Interviewer: The target is a bacterial DUF3990 domain-containing protein: MQAAQSSLHPSPGGMMIVFHASTLVVNKPIIMNRFKTLDFGTGFYTTTNEEQAQDFARKTYLRRGRAGIPTVNVYEFDVKEARQHLEFLEFDSPDEAWLNFVVGNRRQGRSETCAANVIIGPVANDDVFETIALYEAGQIDEAAAIKKFKVKSLFNQILFCDDKALGHVHFVNSYTLEVSQ

The starting design is a 72-residue minibinder: MKTREELLEEIMAQVERGFADPGASDASLMPVVYDSFMAGYVYAKENGFSEEDIAEFDRQFVRRAEELFRRR

Predicted complex (target, then binder):
């Protein structure tokens, strides 16, 4: 099953801008070795929401003990070309399918049968993390968790799962953010 | 110049600091993990580490970061 593409708004040429929140310039992203226990799994995580990337960059800087400098890396993603050559897995809302995928990845990693090169969907950010933990602990059921997620305004993330996907992502520039005391 | 082991420990200390935040989601921690990895990877490349050393750094980093995620 695939989610609808209603959350993506590419330019007329099939290009879109994506942002990677960071503490350093990442002009040539790479894929680390595969993780087993992440929301969407191992890959290069981006967002189309520039303000969210800025917030994440500042949080990352602080969480790294002020290592580096808050940095937003900007890329063009040739989504039209990518759809012709790659497998996409898309979630348009934090529904049952999304929740089961996220929890499954957190417990067992991304399934070997998942062929996706690009995964798009709501980010399981700090606003919903506690709800996911309660669901995993059996303290609330699936319907209750989803009800809580739908109250939140979640931003989408785009995960480039492998080097084949990264071949459609091109660095444009980066900029740093001021660090207020 | 740091050895591979010294580099890994320095980088992991930065990652572990981020995991001390009990309210941080996996999504919020992933940039911490990726950036710390990239900082180590760039250092290794710029200081002439062999491809084998860089591959071992990658494997050891992922193993330790995955343990941190699993403990949550």
């Amino acid at each position: 099953m695939q989610a609808a593409q209603s959350s993506l708004h590419p330019s007329p040429g099939g290009m879109m801008i994506v942002f990677h929140a960071s503490t350093l310039v990442v002009n040539k992203p790479i894929i680390m070795n595969r993780f087993k226990t992440l929301d969407f799994g191992t890959g290069f995580y981006t967002t189309t929401n520039e303000e969210q990337a800025q917030d994440f960059a500042r949080k990352t800087y602080l969480r790294r003990g002020r290592a580096g400098i808050p940095t937003v890396n900007v890329y063009e993603f040739d989504v039209k070309e990518a759809r012709q050559h790659l497998e996409f897995l898309e979630f348009d809302s934090p529904d049952e399918a999304w929740l089961n995928f996220v929890v499954g990845n957190r417990r067992q990693g991304r399934s070997e049968t998942c062929a996706a090169n690009v995964i798009i969907g709501p980010v399981a950010n700090d606003d919903v993390f506690e709800t996911i933990a309660l669901y995993e602990a059996g303290q609330i059921d699936e319907a209750a968790a989803i009800k809580k997620f739908k109250v939140k305004s979640l931003f989408n993330q785009i995960l480039f799962c492998d080097d084949k996907a990264l071949g459609h992502v091109h660095f444009v520039n980066s900029y740093t953010l001021e660090v207020s005391q | 110049m740091k050895t591979r082991e010294e580099l890994l420990e320095e980088i992991m200390a930065q990652v572990e600091r981020g995991f001390a935040d009990p309210g941080a989601s996996d999504a919020s921690l992933m940039p911490v993990v990726y950036d710390s990895f990239m900082a180590g990877y760039v250092y290794a490349k710029e200081n002439g580490f062999s491809e084998e050393d860089i591959a071992e750094f990658d494997r050891q980093f992922v193993r330790r970061a995955e343990e941190l995620f699993r403990r949550r």

Where do they meet?

Designer: The binder's second helix lies across target H20, L24, I30, M32 and Y45 and the target helix bearing T60, R63 and R64. Its third helix follows the target loop from M32 to L38, while its first helix and the following loop reach target R63, R64 and D126. All structures and outcomes here are computed, not measured, and real binding may differ.

Interviewer: How does the first mutation, D58->E, affect recognition of the target?

Designer: Predicted recognition is essentially the same. In the third helix, aspartate rests against target N33 and hydrogen-bonds to its side chain and backbone. The longer glutamate keeps only the backbone bond, so the rest seems dispensable. The starting design remains our reference, the one each candidate is built from.

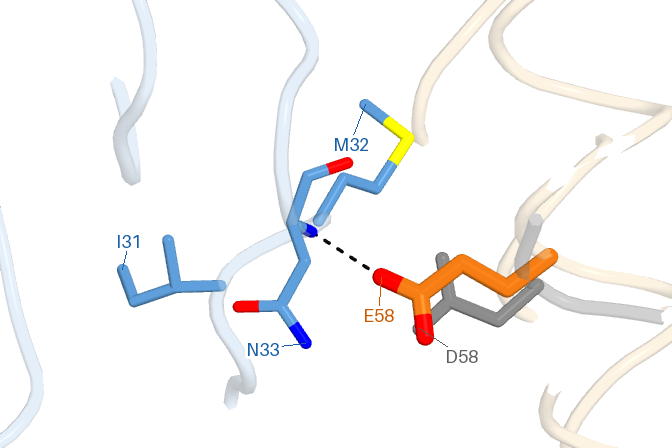
D58->E beside target I31, M32 and N33, with the old side chain gray, the new one orange and target residues blue. The close-ups each come from a single predicted structure, whose polar contacts are dashed; only those that persist from model to model count as bonds in the text.

Interviewer: If the reference acquires F37->L, which way does binding move?

Designer: Probably nowhere; the prediction stays flat. This second-helix phenylalanine touches target I30 and M32, whereas leucine reaches only M32. Other contacts shift both ways, including a new salt bridge from binder D58 to target R34, which may compensate.

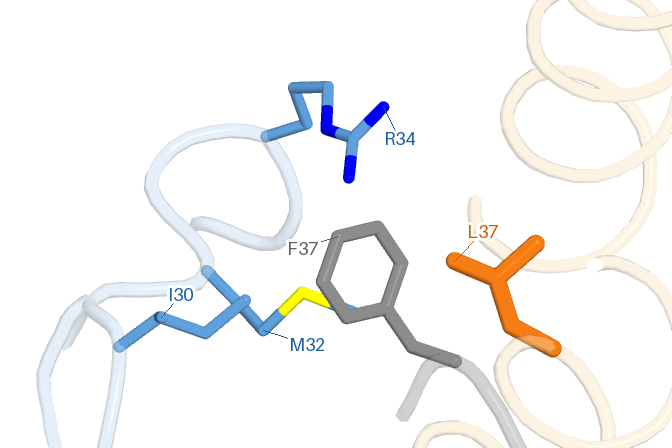
F37->L with target I30, M32 and R34.

Interviewer: Good or bad for binding: V62->A?

Designer: Neither, as modelled. Valine in the third helix meets target N33 and F35, and alanine meets R34 and F35. A methyl group apparently suffices against this loop.

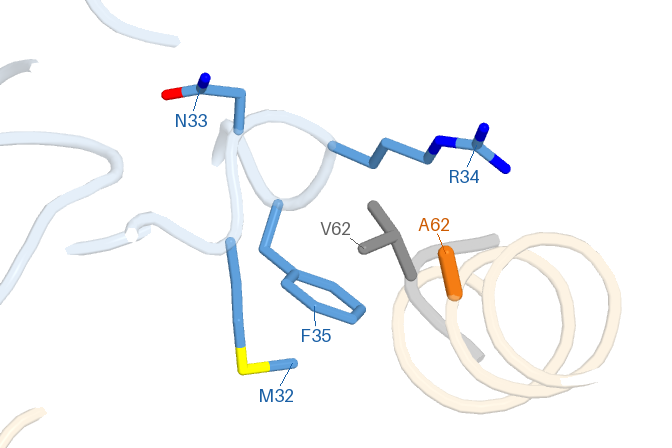
V62->A alongside target M32 through F35.

Interviewer: Does V62->Y make a weaker binder?

Designer: Not weaker, just equivalent in the prediction. Tyrosine keeps target F35 and trades N33 for M32 and R34, while binder D58 and E66 lose hydrogen bonds to the loop's backbone. The extra bulk brings no net benefit.

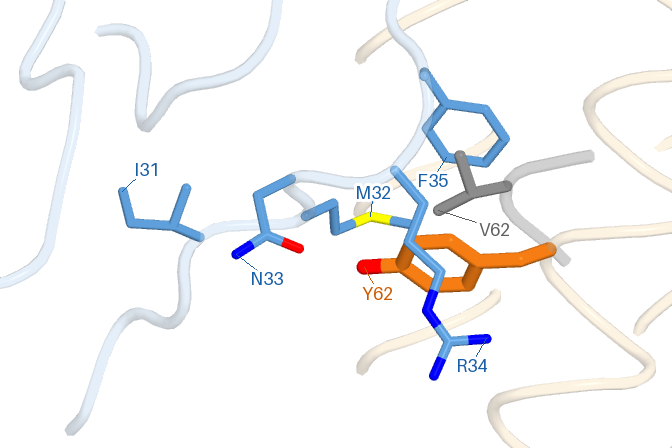
V62->Y alongside target I31 through F35.

Interviewer: What does F69->W do to recognition?

Designer: It is expected to change very little. Either ring, late in the third helix, lies against target L38, and the larger tryptophan finds no additional partner.

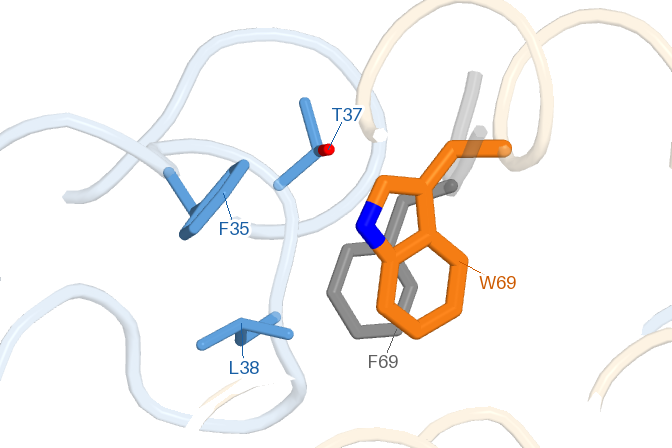
F69->W with target F35, T37 and L38.

Interviewer: Suppose the reference takes on R72->I. Where does binding go?

Designer: Upward, the prediction says, and this candidate becomes the reference. The binder's terminal arginine leans on target F129, but isoleucine has no lasting contact. Binder A27 now meets F129, and binder D21 loses its salt bridge to target R63. Any benefit seems indirect, and the contacts don't clearly explain it.

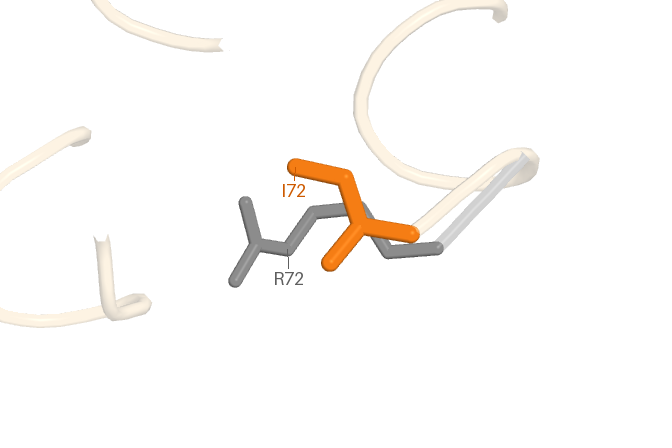
R72->I, with the old binder laid onto the new pose and no target residue near enough to draw.

Interviewer: Is V62->S good or bad for binding?

Designer: Neither, by prediction. Serine retains target F35 and adds R34, though binder E66 loses its bond to the backbone of target K36. Position 62 seems to accept small, large and polar side chains alike.

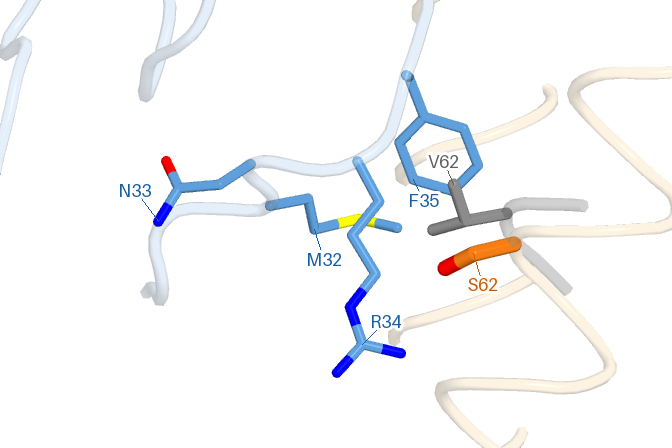
V62->S next to target M32 through F35.

Interviewer: Would D58->G weaken the binder?

Designer: Yes, predicted binding is far weaker. In this reference neither aspartate nor glycine holds a steady target contact, and binder A27 slipping off target F129 hardly explains so large a drop. Glycine's flexibility may destabilise the third helix, which would fit the tolerance for helix-friendly glutamate.

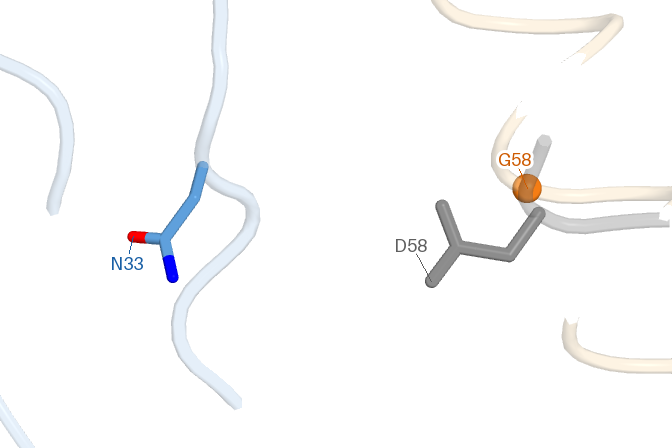
D58->G near target N33.

Interviewer: Can you help me understand the effect of V32->R on recognition?

Designer: Modelled recognition suffers badly. Valine in the second helix sits against target R63. Arginine also reaches target T60, but brings its positive charge close to that of R63. Repulsion is the likely cost.

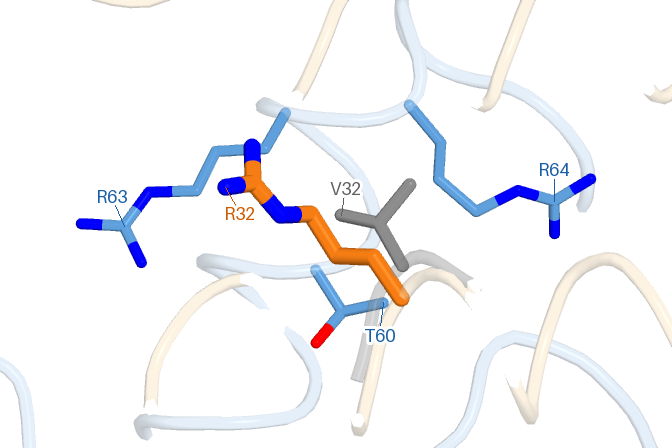
V32->R with target T60, R63 and R64.

Interviewer: With F37->V in the reference, which direction would binding take?

Designer: Downward, according to the prediction. Valine keeps target M32 and loses I30, but so does the tolerated leucine. Being shorter and branched near the backbone, valine may fill the space or support the helix less well. Binder D35 also loses its salt bridge to target R64.

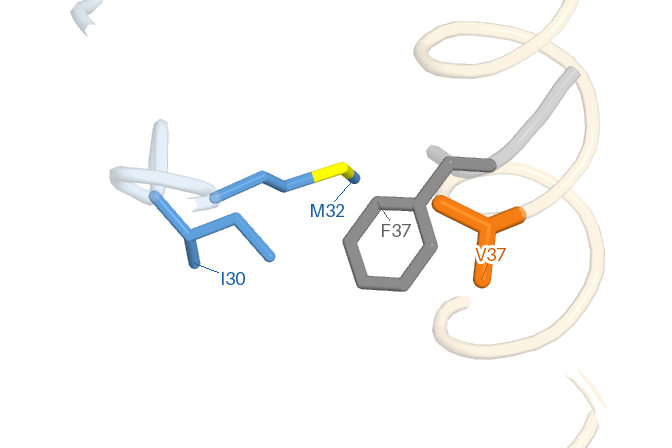
F37->V beside target I30 and M32.

Interviewer: Good or bad: Y34->P?

Designer: Very bad for predicted binding. Tyrosine nestles against target H20, M32 and F44 and hydrogen-bonds to the backbone of I30. With proline, the binder cannot be placed reliably at all. Proline removes the ring and hydroxyl and probably disrupts the second helix, and this candidate can't separate those effects.

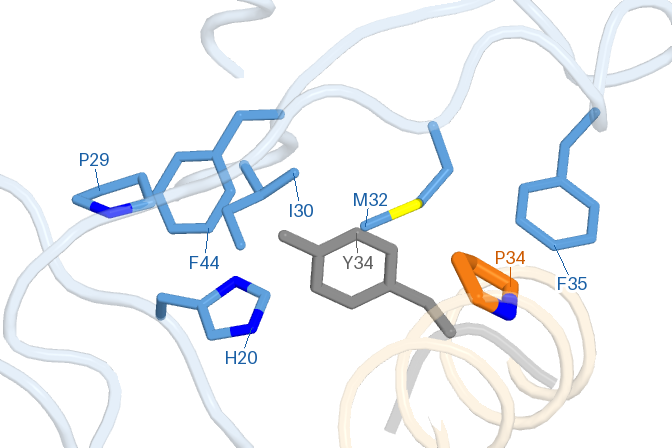
Y34->P among target H20, I30, M32 and F44.

Interviewer: Is the binder any weaker with A39->F?

Designer: Yes, it is computed to be weaker. Alanine in the second helix touches target L24, and phenylalanine adds target R64 and G68. Binder E66 loses a hydrogen bond, but the changes are mostly gains, so contacts don't explain the result. Perhaps the ring is too bulky here.

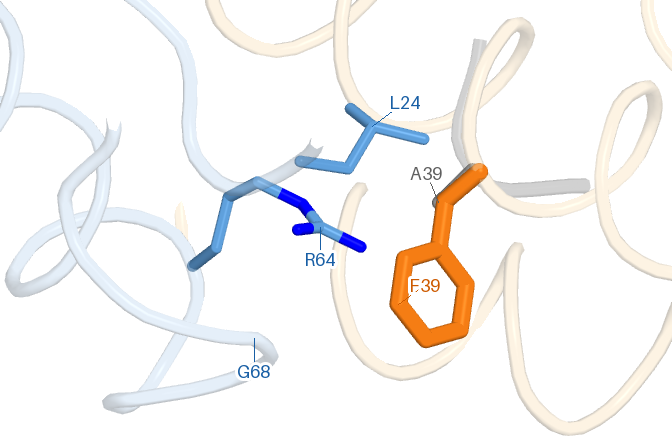
A39->F with target L24, R64 and G68.

Interviewer: How does recognition respond to I11->L?

Designer: It looks unchanged in the prediction. Both residues only graze target R64 from the first helix, so this swaps similar hydrophobic side chains at the margin of the site.

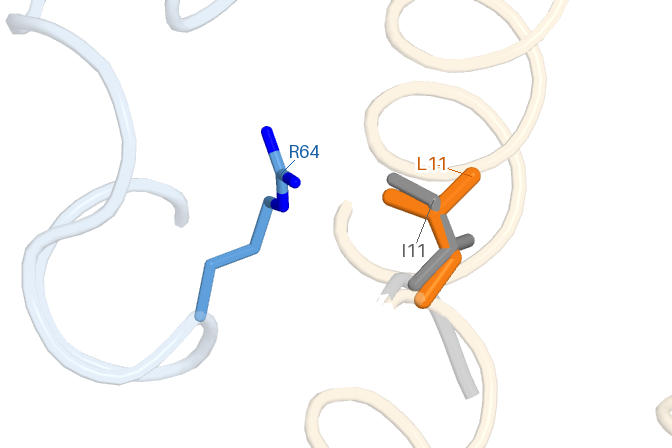
I11->L near target R64.

Interviewer: Imagine the reference with P31->Y. Which way does binding move?

Designer: Sharply upward, as modelled, and this candidate becomes the reference, keeping R72->I. Proline only brushes target T60, whereas tyrosine fits against target H20, A21, Y45 and F56. Its ring plausibly fills an aromatic pocket that proline leaves empty, and replacing proline may also steady the second helix. The salt bridge between binder D21 and target R63 returns too.

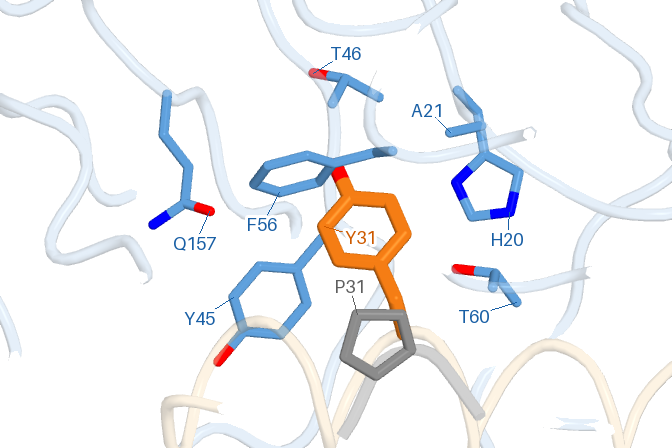
P31->Y among target H20, A21, Y45, F56 and T60.

Interviewer: Is E66->T good for binding, or bad?

Designer: Neither, in the computed comparison. From the third helix, glutamate runs along target F35 to L38, hydrogen-bonding to the loop's backbone and to T37. The shorter threonine scarcely reaches F35. New contacts elsewhere, such as binder R17 and A24 against target R63, may compensate, or those bonds may gain little over bonds to water.

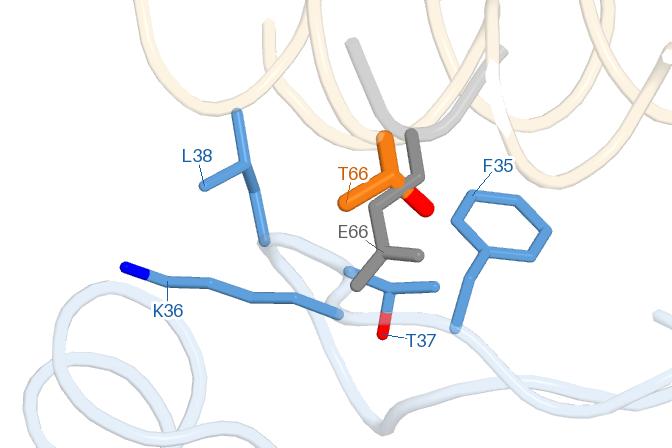
E66->T alongside target F35 through L38.

Interviewer: Could you tell me whether R59->Q weakens binding?

Designer: It is predicted to be equivalent. Arginine and glutamine both just skim target N33 from the third helix, and binder D58 gains a hydrogen bond to it. The positive charge seems unnecessary here.

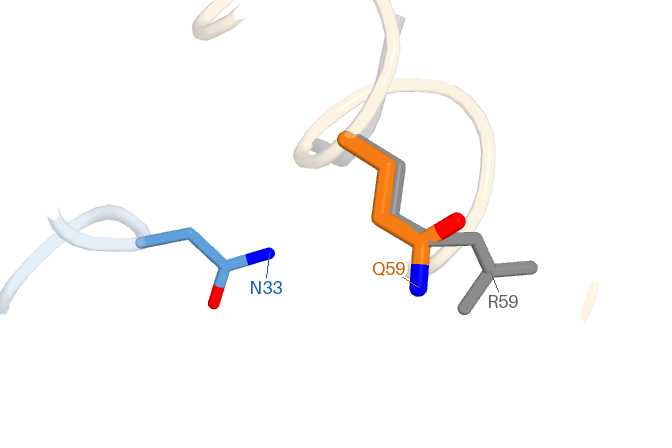
R59->Q near target N33.

Interviewer: What effect does D26->Y have on recognition?

Designer: Expected recognition stays about level. At the start of the second helix, aspartate touches target F40 and forms a salt bridge with R106. Tyrosine simply rests against R106, while binder M30 gains contact with target M32 and L38. The salt bridge appears replaceable.

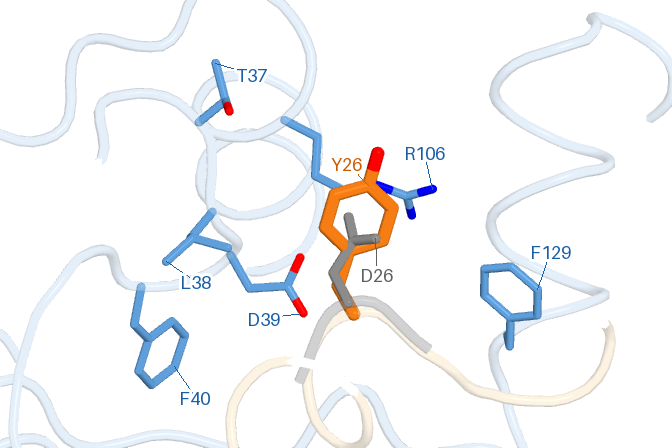
D26->Y with target L38, D39, F40, R106 and F129.

Interviewer: Which design comes out best overall?

Designer: The one carrying P31->Y/R72->I. It is predicted to bind far better than the start, with a confidently modelled interface. Its sequence is: MKTREELLEEIMAQVERGFADPGASDASLMYVVYDSFMAGYVYAKENGFSEEDIAEFDRQFVRRAEELFRRI

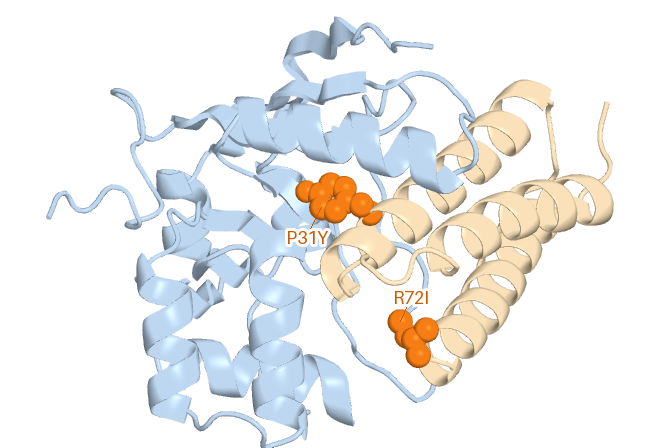
The final complex, with the target pale blue, the binder pale orange and the P31->Y/R72->I side chains as orange spheres.

Interviewer: So what does this target want from a binder?

Designer: The predictions favor an interface carried by the second helix, with tyrosine at 31 against target H20, Y45 and F56, tyrosine at 34 against target H20 and F44, and phenylalanine or leucine at 37 against target M32. They also prefer isoleucine to arginine at 72, for unclear reasons. Binder Q14, D21, S25, S28, D35 and S36 supply polar contacts around target R63, R64 and D126, though no candidate tests them directly. Binder position 62 is permissive, and 11, 26, 59, 66 and 69 each accept the one alternative tried.

The predictions argue against a positive charge at binder position 32, beside target R63, and against a bulky ring at 39, valine at 37, proline at 34 and glycine at 58.